The starting design was a helical minibinder of 85 residues, set against a MucR family transcriptional regulator from Methylobacterium, possibly just one domain of it. All structures here were modelled, so every effect on binding is a prediction rather than a measurement.

Target sequence: MPEIDTQSPDLAGLTGRIVSAYVAHNAVPAAELPVLIASLHGALAGLGQPAEPEVPALVPPVPIRKTVTPDAIISLEDGKPYKTLKRHLAGRGLTPEQYRAKWGLPPDYPMTAANYAAQRSELAKKTGLGRLRA

Starting binder sequence: SPELAFLDRLMQNPLGARIFLKVMDRLRKAVKGGEPKVTAASVVDDVFNEAEEDHPEADELLSEEQARIFYRVFDLFLKNLRAQQ

In silico complex, binder last:
């Protein structure tokens, strides 16, 4: 009786599906295709290994009180503006709470710029029965 | 592996697949163009910021754990592309 543990995607199959999707819309010379496949395959294979930790410098690039504006929050990690921080922080190994603790931010420090949050709420109202609040 | 299962599901989501392939494309082109300062994290951030202009649901596309996997696969992909230069 064959094993049914094929429910998990195999590494080679996923690599092939991603590369197939990529080349459908992006020209890749045939000579470059083996490098692309090997690079993606190695990246997918490497997900099972722990990442090396990074040691950050704790000098804020912008005064903390100036990081929050209505349209953006300036990340203390890179000095760049973001409409929302959660994904950006996850890519740097930080939860919102770890980020606040790292930089000495108040516990209610926002993760989403106010105007961006309002824009998303206004779109929900335009689609009808979204946010009916008392 | 749960990471591969997540990425397989992501590639079945049209918005997720588009974001993934755009990051992949920008990293490949950055390496071909000899841009040694580019990072996977910066490219992922840029692609998501652009997607969120037209698709606010992109903001919640990935859980915290899924985001870590997404960033990590591209960090490894970029390192592998550079090693092949």
């Amino acid at each position: 009786m064959p094993e049914i543990d094929t429910q998990s995607p195999d590494l080679a199959g996923l690599t092939g599906r991603i590369v197939s999707a990529y080349v459908a819309h992006n020209a890749v010379p045939a000579a470059e295709l083996p490098v692309l496949i090997a690079s993606l395959h190695g990246a997918l294979a490497g997900l099972g290994q722990p990442a090396e930790p990074e040691v950050p410098a704790l000098v804020p690039p912008v005064p903390i009180r100036k990081t929050v504006t209505p349209d953006a929050i300036i990340s203390l990690e890179d000095g760049k503006p973001y409409k929302t921080l959660k994904r950006h922080l996850a890519g740097r190994g930080l939860t919102p709470e770890q980020y606040r603790a790292k930089w000495g931010l108040p516990p209610d420090y926002p993760m989403t710029a106010a105007n961006y949050a309002a824009q998303r709420s206004e779109l929900a109202k335009k689609t009808g029965l979204g946010r009916l609040r008392a | 592996s749960p990471e591969l299962a997540f990425l397989d599901r992501l590639m079945q989501n049209p918005l997720g697949a588009r974001i993934f392939l755009k990051v992949m494309d920008r990293l490949r082109k950055a390496v071909k163009g000899g841009e040694p300062k580019v990072t996977a994290a910066s490219v992922v951030d840029d692609v998501f910021n652009e997607a969120e202009e037209d698709h606010p649901e992109a903001d919640e596309l990935l859980s915290e754990e899924q985001a870590r996997i997404f960033y990590r696969v591209f960090d490894l992909f970029l390192k592998n592309l550079r090693a092949q230069q």

The binder's first, second and fifth helices lay against a largely hydrophobic target surface that included Leu14, Ile18, Tyr22, Leu36, Leu40, Ala43 and Leu47. Its third and fourth helices presented acidic side chains to a basic region around the target's Lys83, Arg87, Arg92 and Arg120. Each design was compared with the incumbent, the best one so far, beginning with this starting sequence.

The first design combined E52L and F77R, and was predicted to leave the binder less able to bind the target. In the binder's third helix, Glu52 had formed a salt bridge with target Arg87, which leucine only grazed. In the fifth, Phe77 had rested against target Leu36, Ser39 and Leu40, whereas arginine reached only Ser39. Losing an ion pair or placing a charge beside leucines could each have been costly, and neither substitution was kept.

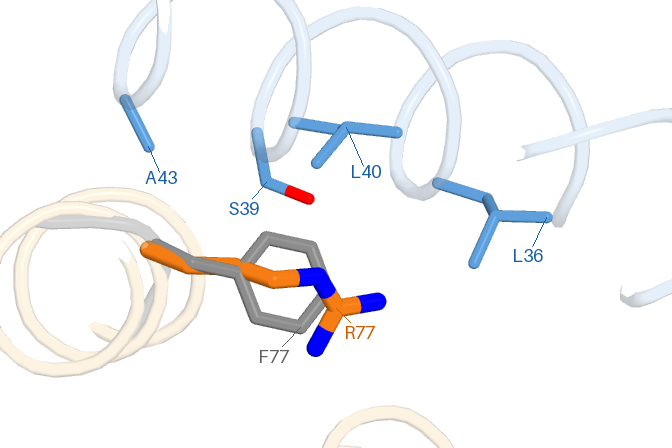
F77R beside target Leu36, Ser39, Leu40 and Ala43, with the old side chain in gray, the new one in orange and target residues in blue. Here and below, any dashes link polar atoms that lie close in one sampled model; a bond that most other predictions lack is treated as absent in the text.

The binder bearing R72Q and L81M, both in the fifth helix, was expected to engage the target about as tightly as the incumbent. Glutamine gave up Arg72's contact with target Ala51 but still met Leu47 and hydrogen-bonded to the backbone of Gln49, now joined by Gly48. Backbone bonds need no charged partner, which may explain the tolerance. Methionine extended Leu81's contact from target Ser39 to Leu36. The incumbent stayed.

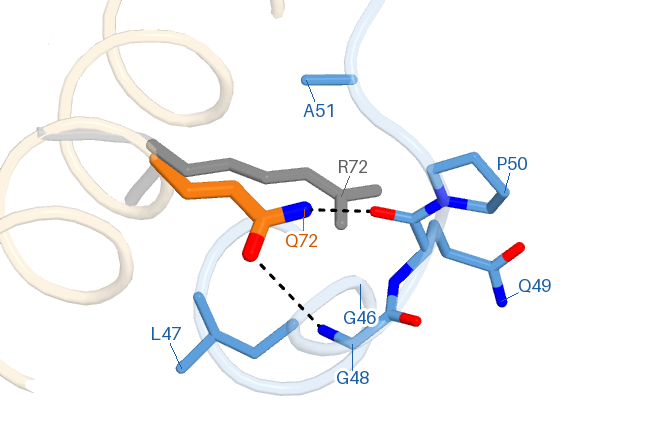
R72Q beside the target stretch from Gly46 to Ala51.

With E52Q and E53D, the modelled complex was likely no different in strength from the incumbent's. Binder Gln52 lost the salt bridge to target Arg87, instead touching Lys83 and hydrogen-bonding to Thr84. The shorter Asp53 preserved Glu53's salt bridge to target Lys83. The Arg87 bridge thus seemed dispensable, at least when another polar contact replaced it. The pair was not adopted.

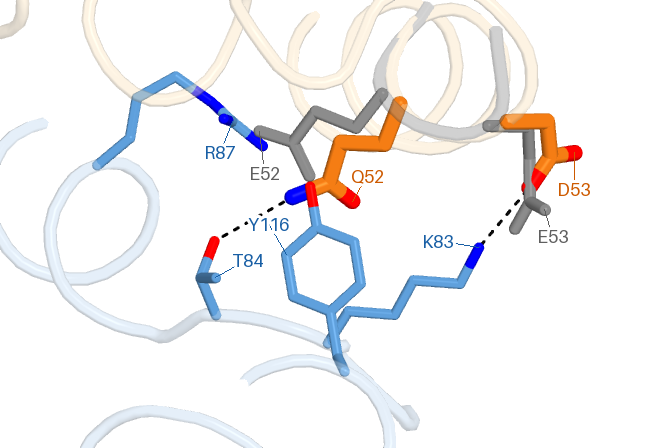
E52Q and E53D with target Lys83, Thr84, Arg87 and Tyr116.

What A41K and L76N did, by prediction, was leave binding about as it was. In the binder's third helix, lysine made fuller contact with target Arg92 than alanine had, though it brought like charges together. In the fifth, Leu76 had covered target Ala43, Gly46 and Leu47, while asparagine kept only Ala43 and hydrogen-bonded to its backbone. Gains and losses may have cancelled, and both substitutions were set aside.

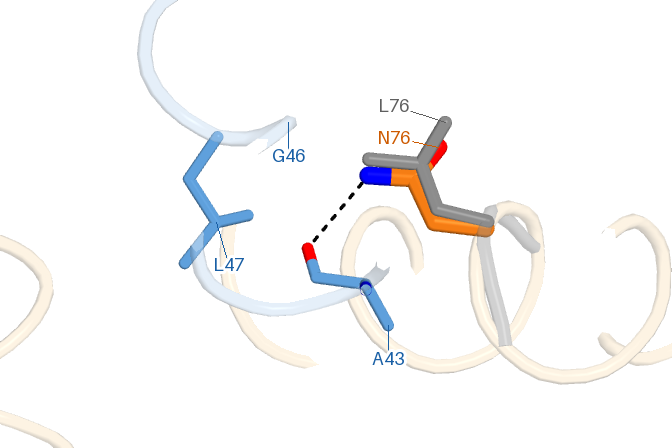
L76N next to target Ala43, Gly46 and Leu47.

As far as binding went, F20Q with E52D was computed to be detrimental. Phe20, in the binder's second helix, had leaned on target Ile18, which the polar glutamine hardly reached. Asp52 retained the salt bridge to target Arg87 and added contact with Tyr116. Suspicion therefore fell on the lost hydrophobic contact, although the pairing left that unproven. Both were discarded.

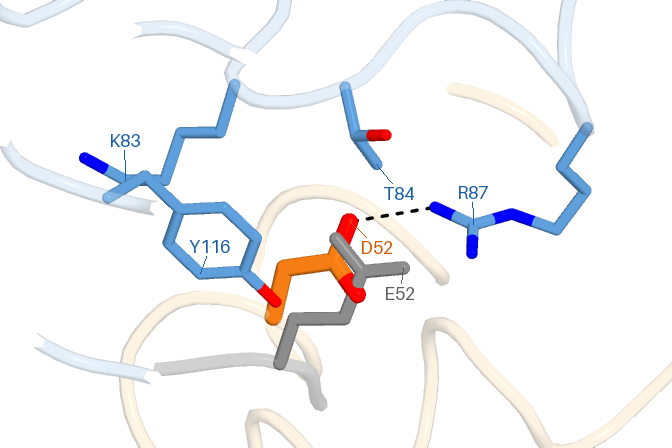
E52D with target Lys83, Thr84, Arg87 and Tyr116.

The Q66E variant was predicted to be about as able to bind the target as the incumbent. Neither glutamine nor glutamate at this position in the binder's fifth helix made lasting contact with the target, so the added charge apparently had nothing to act on. Gln66 stayed.

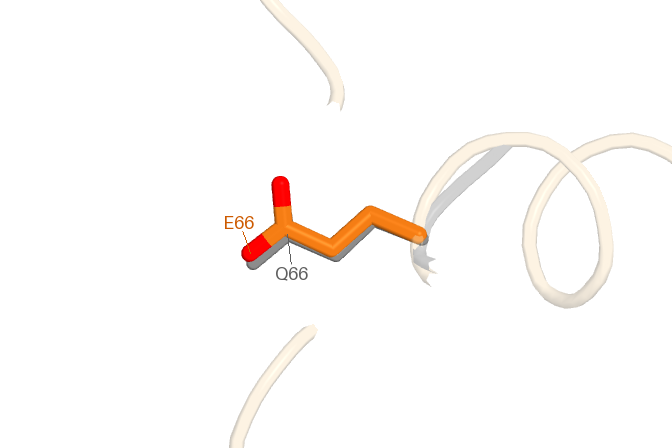
Q66E, with no target residue near enough to be drawn.

The binder bearing A5E was modelled as holding the target about as tightly as the incumbent did. Ala5, in the first helix, had only brushed target Pro9, whereas glutamate settled against it and hydrogen-bonded to Ser8. Nearby, binder Asp8 lost touch with target Leu14. A hydrogen bond at the edge of an interface competes with water, which may be why it offered so little. The substitution was not kept.

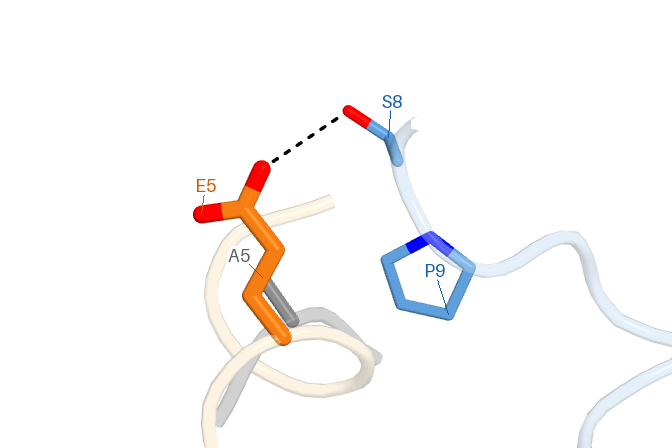
A5E beside target Ser8 and Pro9.

The complex carrying K32N and F77W was likely, in the model, no tighter or looser than the incumbent's. In the binder's second helix, Asn32 replaced the salt bridge to target Glu32 with a hydrogen bond. Trp77 kept phenylalanine's contacts with target Leu36, Ser39 and Leu40, reached Ala43 and hydrogen-bonded to Ser39. Alongside the arginine design, this suggested that an aromatic ring suited the patch, though neither change at 77 was tested alone. The incumbent remained.

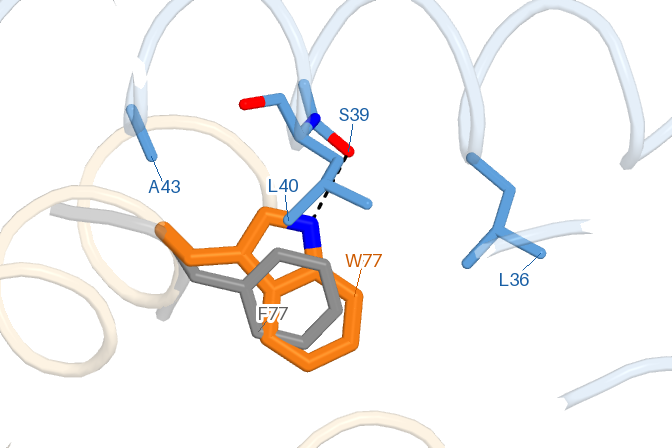
F77W against target Leu36, Ser39, Leu40 and Ala43.

The expected effect of M24I was to leave binding essentially unchanged. Met24, in the binder's second helix, had spanned target Ile18, Tyr22 and Leu36, while the shorter, branched isoleucine met only Tyr22. The contacts did not explain why this loss was tolerated. Methionine was retained.

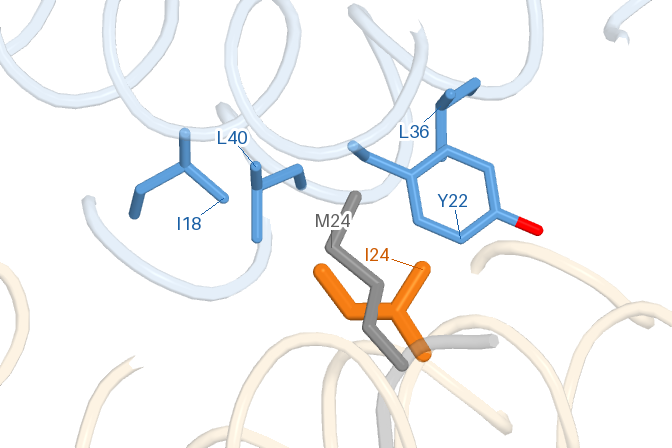
M24I among target Ile18, Tyr22, Leu36 and Leu40.

For predicted binding, L4I with R72Q was neutral. In the binder's first helix, isoleucine held Leu4's contacts with target Leu14 and Leu44 but exchanged Leu11 for Asp10. Gln72 again touched target Leu47 and bonded to the backbone of Gly48 and Gln49. Both substitutions preserved much of the local chemistry, a plausible reason for the tie, and neither was carried forward.

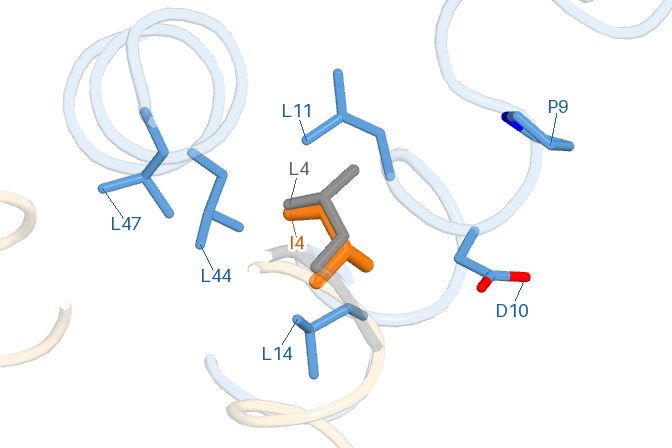
L4I with target Pro9, Asp10, Leu11, Leu14, Leu44 and Leu47.

The I69V variant was thought, from its model, to bind about as well as the incumbent. Valine, in the binder's fifth helix, rested on target Leu47 just as isoleucine had, so the smaller hydrophobic side chain seemed sufficient. With no gain, Ile69 stayed.

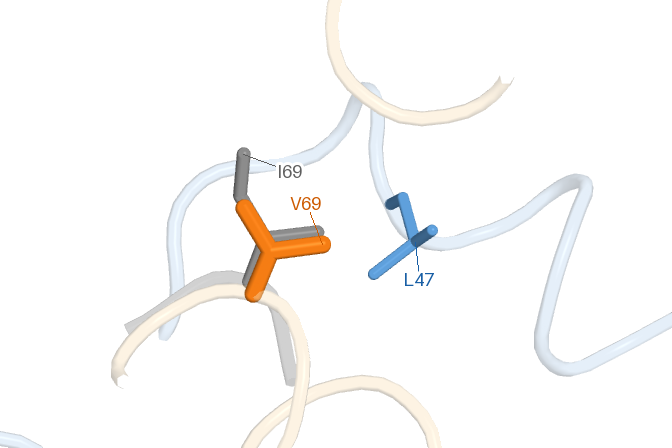
I69V next to target Leu47.

The binder bearing E53M was computed to engage the target with about the incumbent's strength. Methionine gave up the salt bridge to target Lys83 and only skimmed that residue, while binder Asp59 gained a hydrogen bond to target Tyr116. Either the bridge was worth little, as is common for solvent-exposed ion pairs, or the new bond compensated. Glu53 was kept.

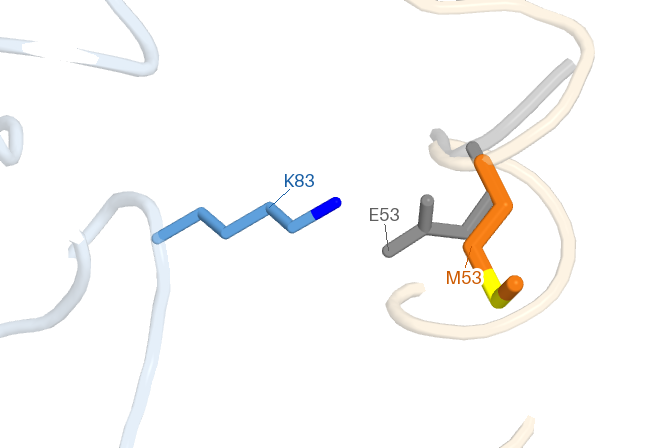
E53M next to target Lys83.

With L21A and E60L, the predicted complex was looser than the incumbent's. Leu21, in the binder's second helix, had fitted against target Ala21 and Tyr22, and alanine left only a faint contact with the tyrosine. In the fourth helix, Leu60 traded the salt bridge to target Arg120 for contact with Leu123 and Ala124. The shrunken hydrophobic contact at 21 was a plausible cause, but the effects could not be separated. Both were dropped.

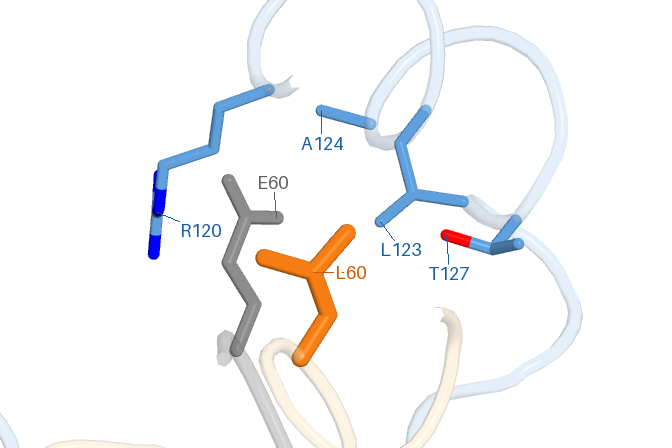
E60L near target Arg120, Leu123, Ala124 and Thr127.

What E64S did, according to the prediction, was boost binding. Glu64, in the binder's fifth helix, had lain at the fringe of target Ala90, Leu94 and Thr95, and serine merely brushed Ala90. No new interaction accounted for the gain. One possibility was that serine spared the binder the cost of holding a charge near the target without a partner. This design became the incumbent.

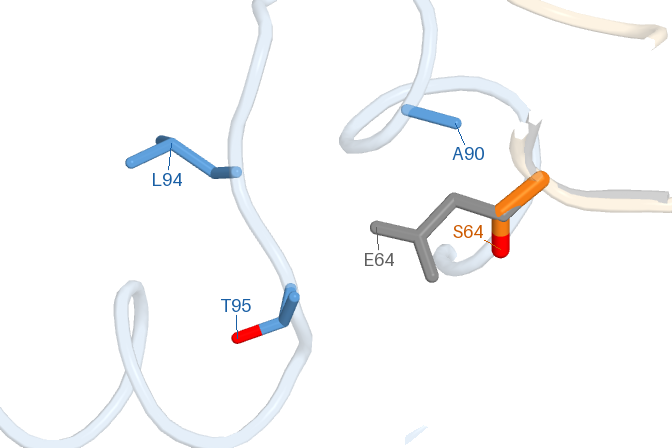
E64S near target Ala90, Leu94 and Thr95.

Adding E60H and Q84N to that incumbent was predicted to be strongly beneficial. Binder Glu60 had by now only marginal contact with target Arg120 and Arg131, and histidine made no persistent contact. Near the end of the fifth helix, Gln84 had touched target Val35, while the shorter asparagine hydrogen-bonded to Ser39.

Other contacts shifted too. Binder Asp59 gained a salt bridge to target Arg87, binder Arg72 bonded to the backbone of target Gly46, and binder Asp45 lost its hydrogen bonds to target Tyr82 and His88. The large gain may have reflected this wider resettling, and neither substitution could be credited alone. Both joined E64S in the new incumbent.

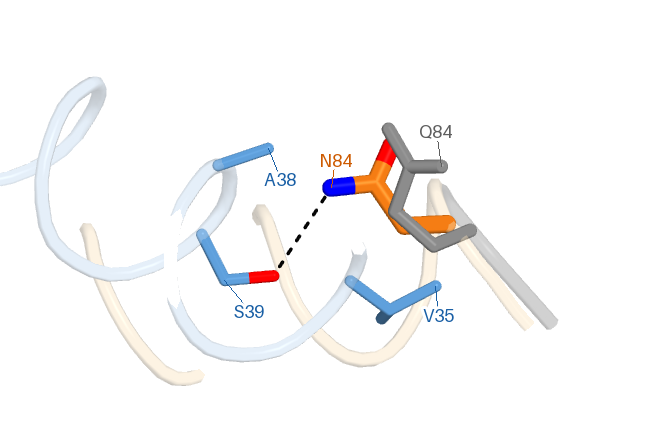
Q84N beside target Val35, Ala38 and Ser39.

The L76N variant of this incumbent was expected to be just about as able to bind the target. Binder Leu76 had covered target Ala43 and Gly46, and asparagine again kept Ala43 and bonded to its backbone. Tested alone, the substitution supported the idea that a small polar contact could stand in for leucine here. It was not adopted.

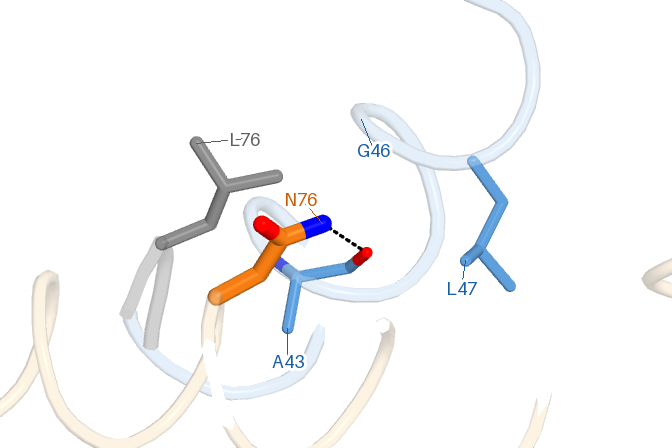
L76N next to target Ala43, Gly46 and Leu47.

The binder bearing E3Y and F20W was predicted to engage the target less tightly than the incumbent. Tyr3, in the first helix, touched target Leu47 as glutamate had, and Trp20 touched target Ile18 as phenylalanine had. However, the recently gained bonds from binder Asp59 to target Arg87 and from binder Arg72 to target Gly46 disappeared, while binder Asp45 regained its earlier hydrogen bonds. The added bulk may have nudged the binder back toward its former seating. Neither substitution was kept.

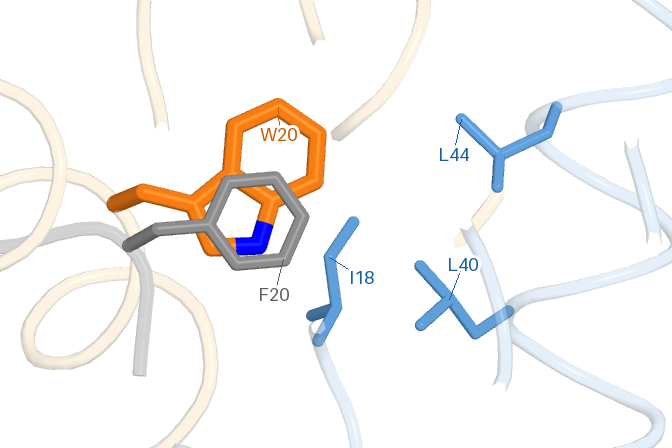
F20W with target Ile18, Leu40 and Leu44.

With N84T, the computed complex was likely no different in strength from the incumbent's. The binder's new threonine lost the hydrogen bond to target Ser39 and rested against Val35, as the original glutamine had. That bond therefore seemed unlikely to explain the earlier large gain by itself. Asn84 stayed.

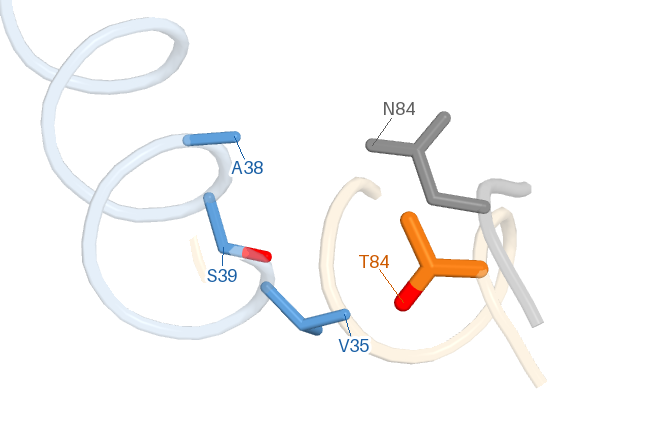
N84T beside target Val35, Ala38 and Ser39.

The best design overall carried E60H, E64S and Q84N. It was predicted to bind far better than the starting design, and its interface was modelled with confidence.

Final binder sequence: SPELAFLDRLMQNPLGARIFLKVMDRLRKAVKGGEPKVTAASVVDDVFNEAEEDHPEADHLLSSEQARIFYRVFDLFLKNLRANQ

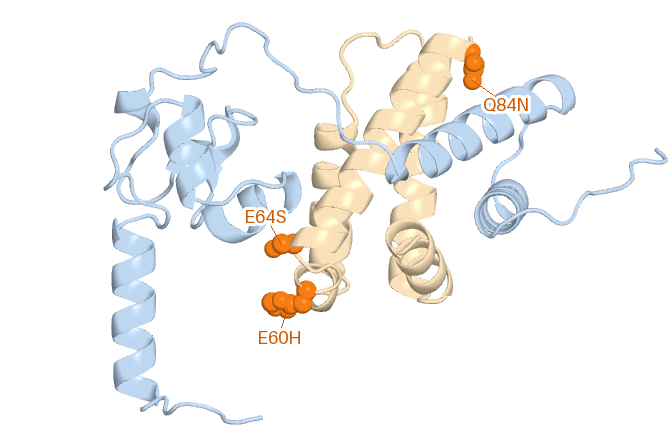
The whole final complex, with the target in pale blue, the binder in pale orange and the side chains that differ from the start as orange spheres.

For this target, the predictions favored preserving a broad hydrophobic face. Binder Leu4 covered target Leu11, Leu14 and Leu44, while binder Met11, Phe20, Leu21 and Met24 gathered around target Ile18 and Tyr22. Binder Ile69, Val73, Leu76 and Phe77 followed the target helix from Leu47 back to Leu36. The models supported phenylalanine at 20, leucine at 21 and an aromatic ring at 77, and allowed modest hydrophobic swaps at 4, 24 and 69.

Polar contacts bordered that face. Binder Asp8 paired with target Arg17, binder Arg28 and Lys32 with target Glu32, and binder Glu52 and Asp59 with target Arg87. Binder position 72 accepted arginine or glutamine as a donor to the target backbone, and position 84 accepted asparagine or threonine. At the margin, the predictions favored serine over glutamate at 64, and histidine at 60 in combination with asparagine at 84.

The changes to avoid, each seen only within a pair of substitutions, were a charge at 77, a truncation at 21 and a polar or bulkier side chain at 20. Additional contacts alone were a poor guide to predicted binding, since several designs made new ones and fared no better.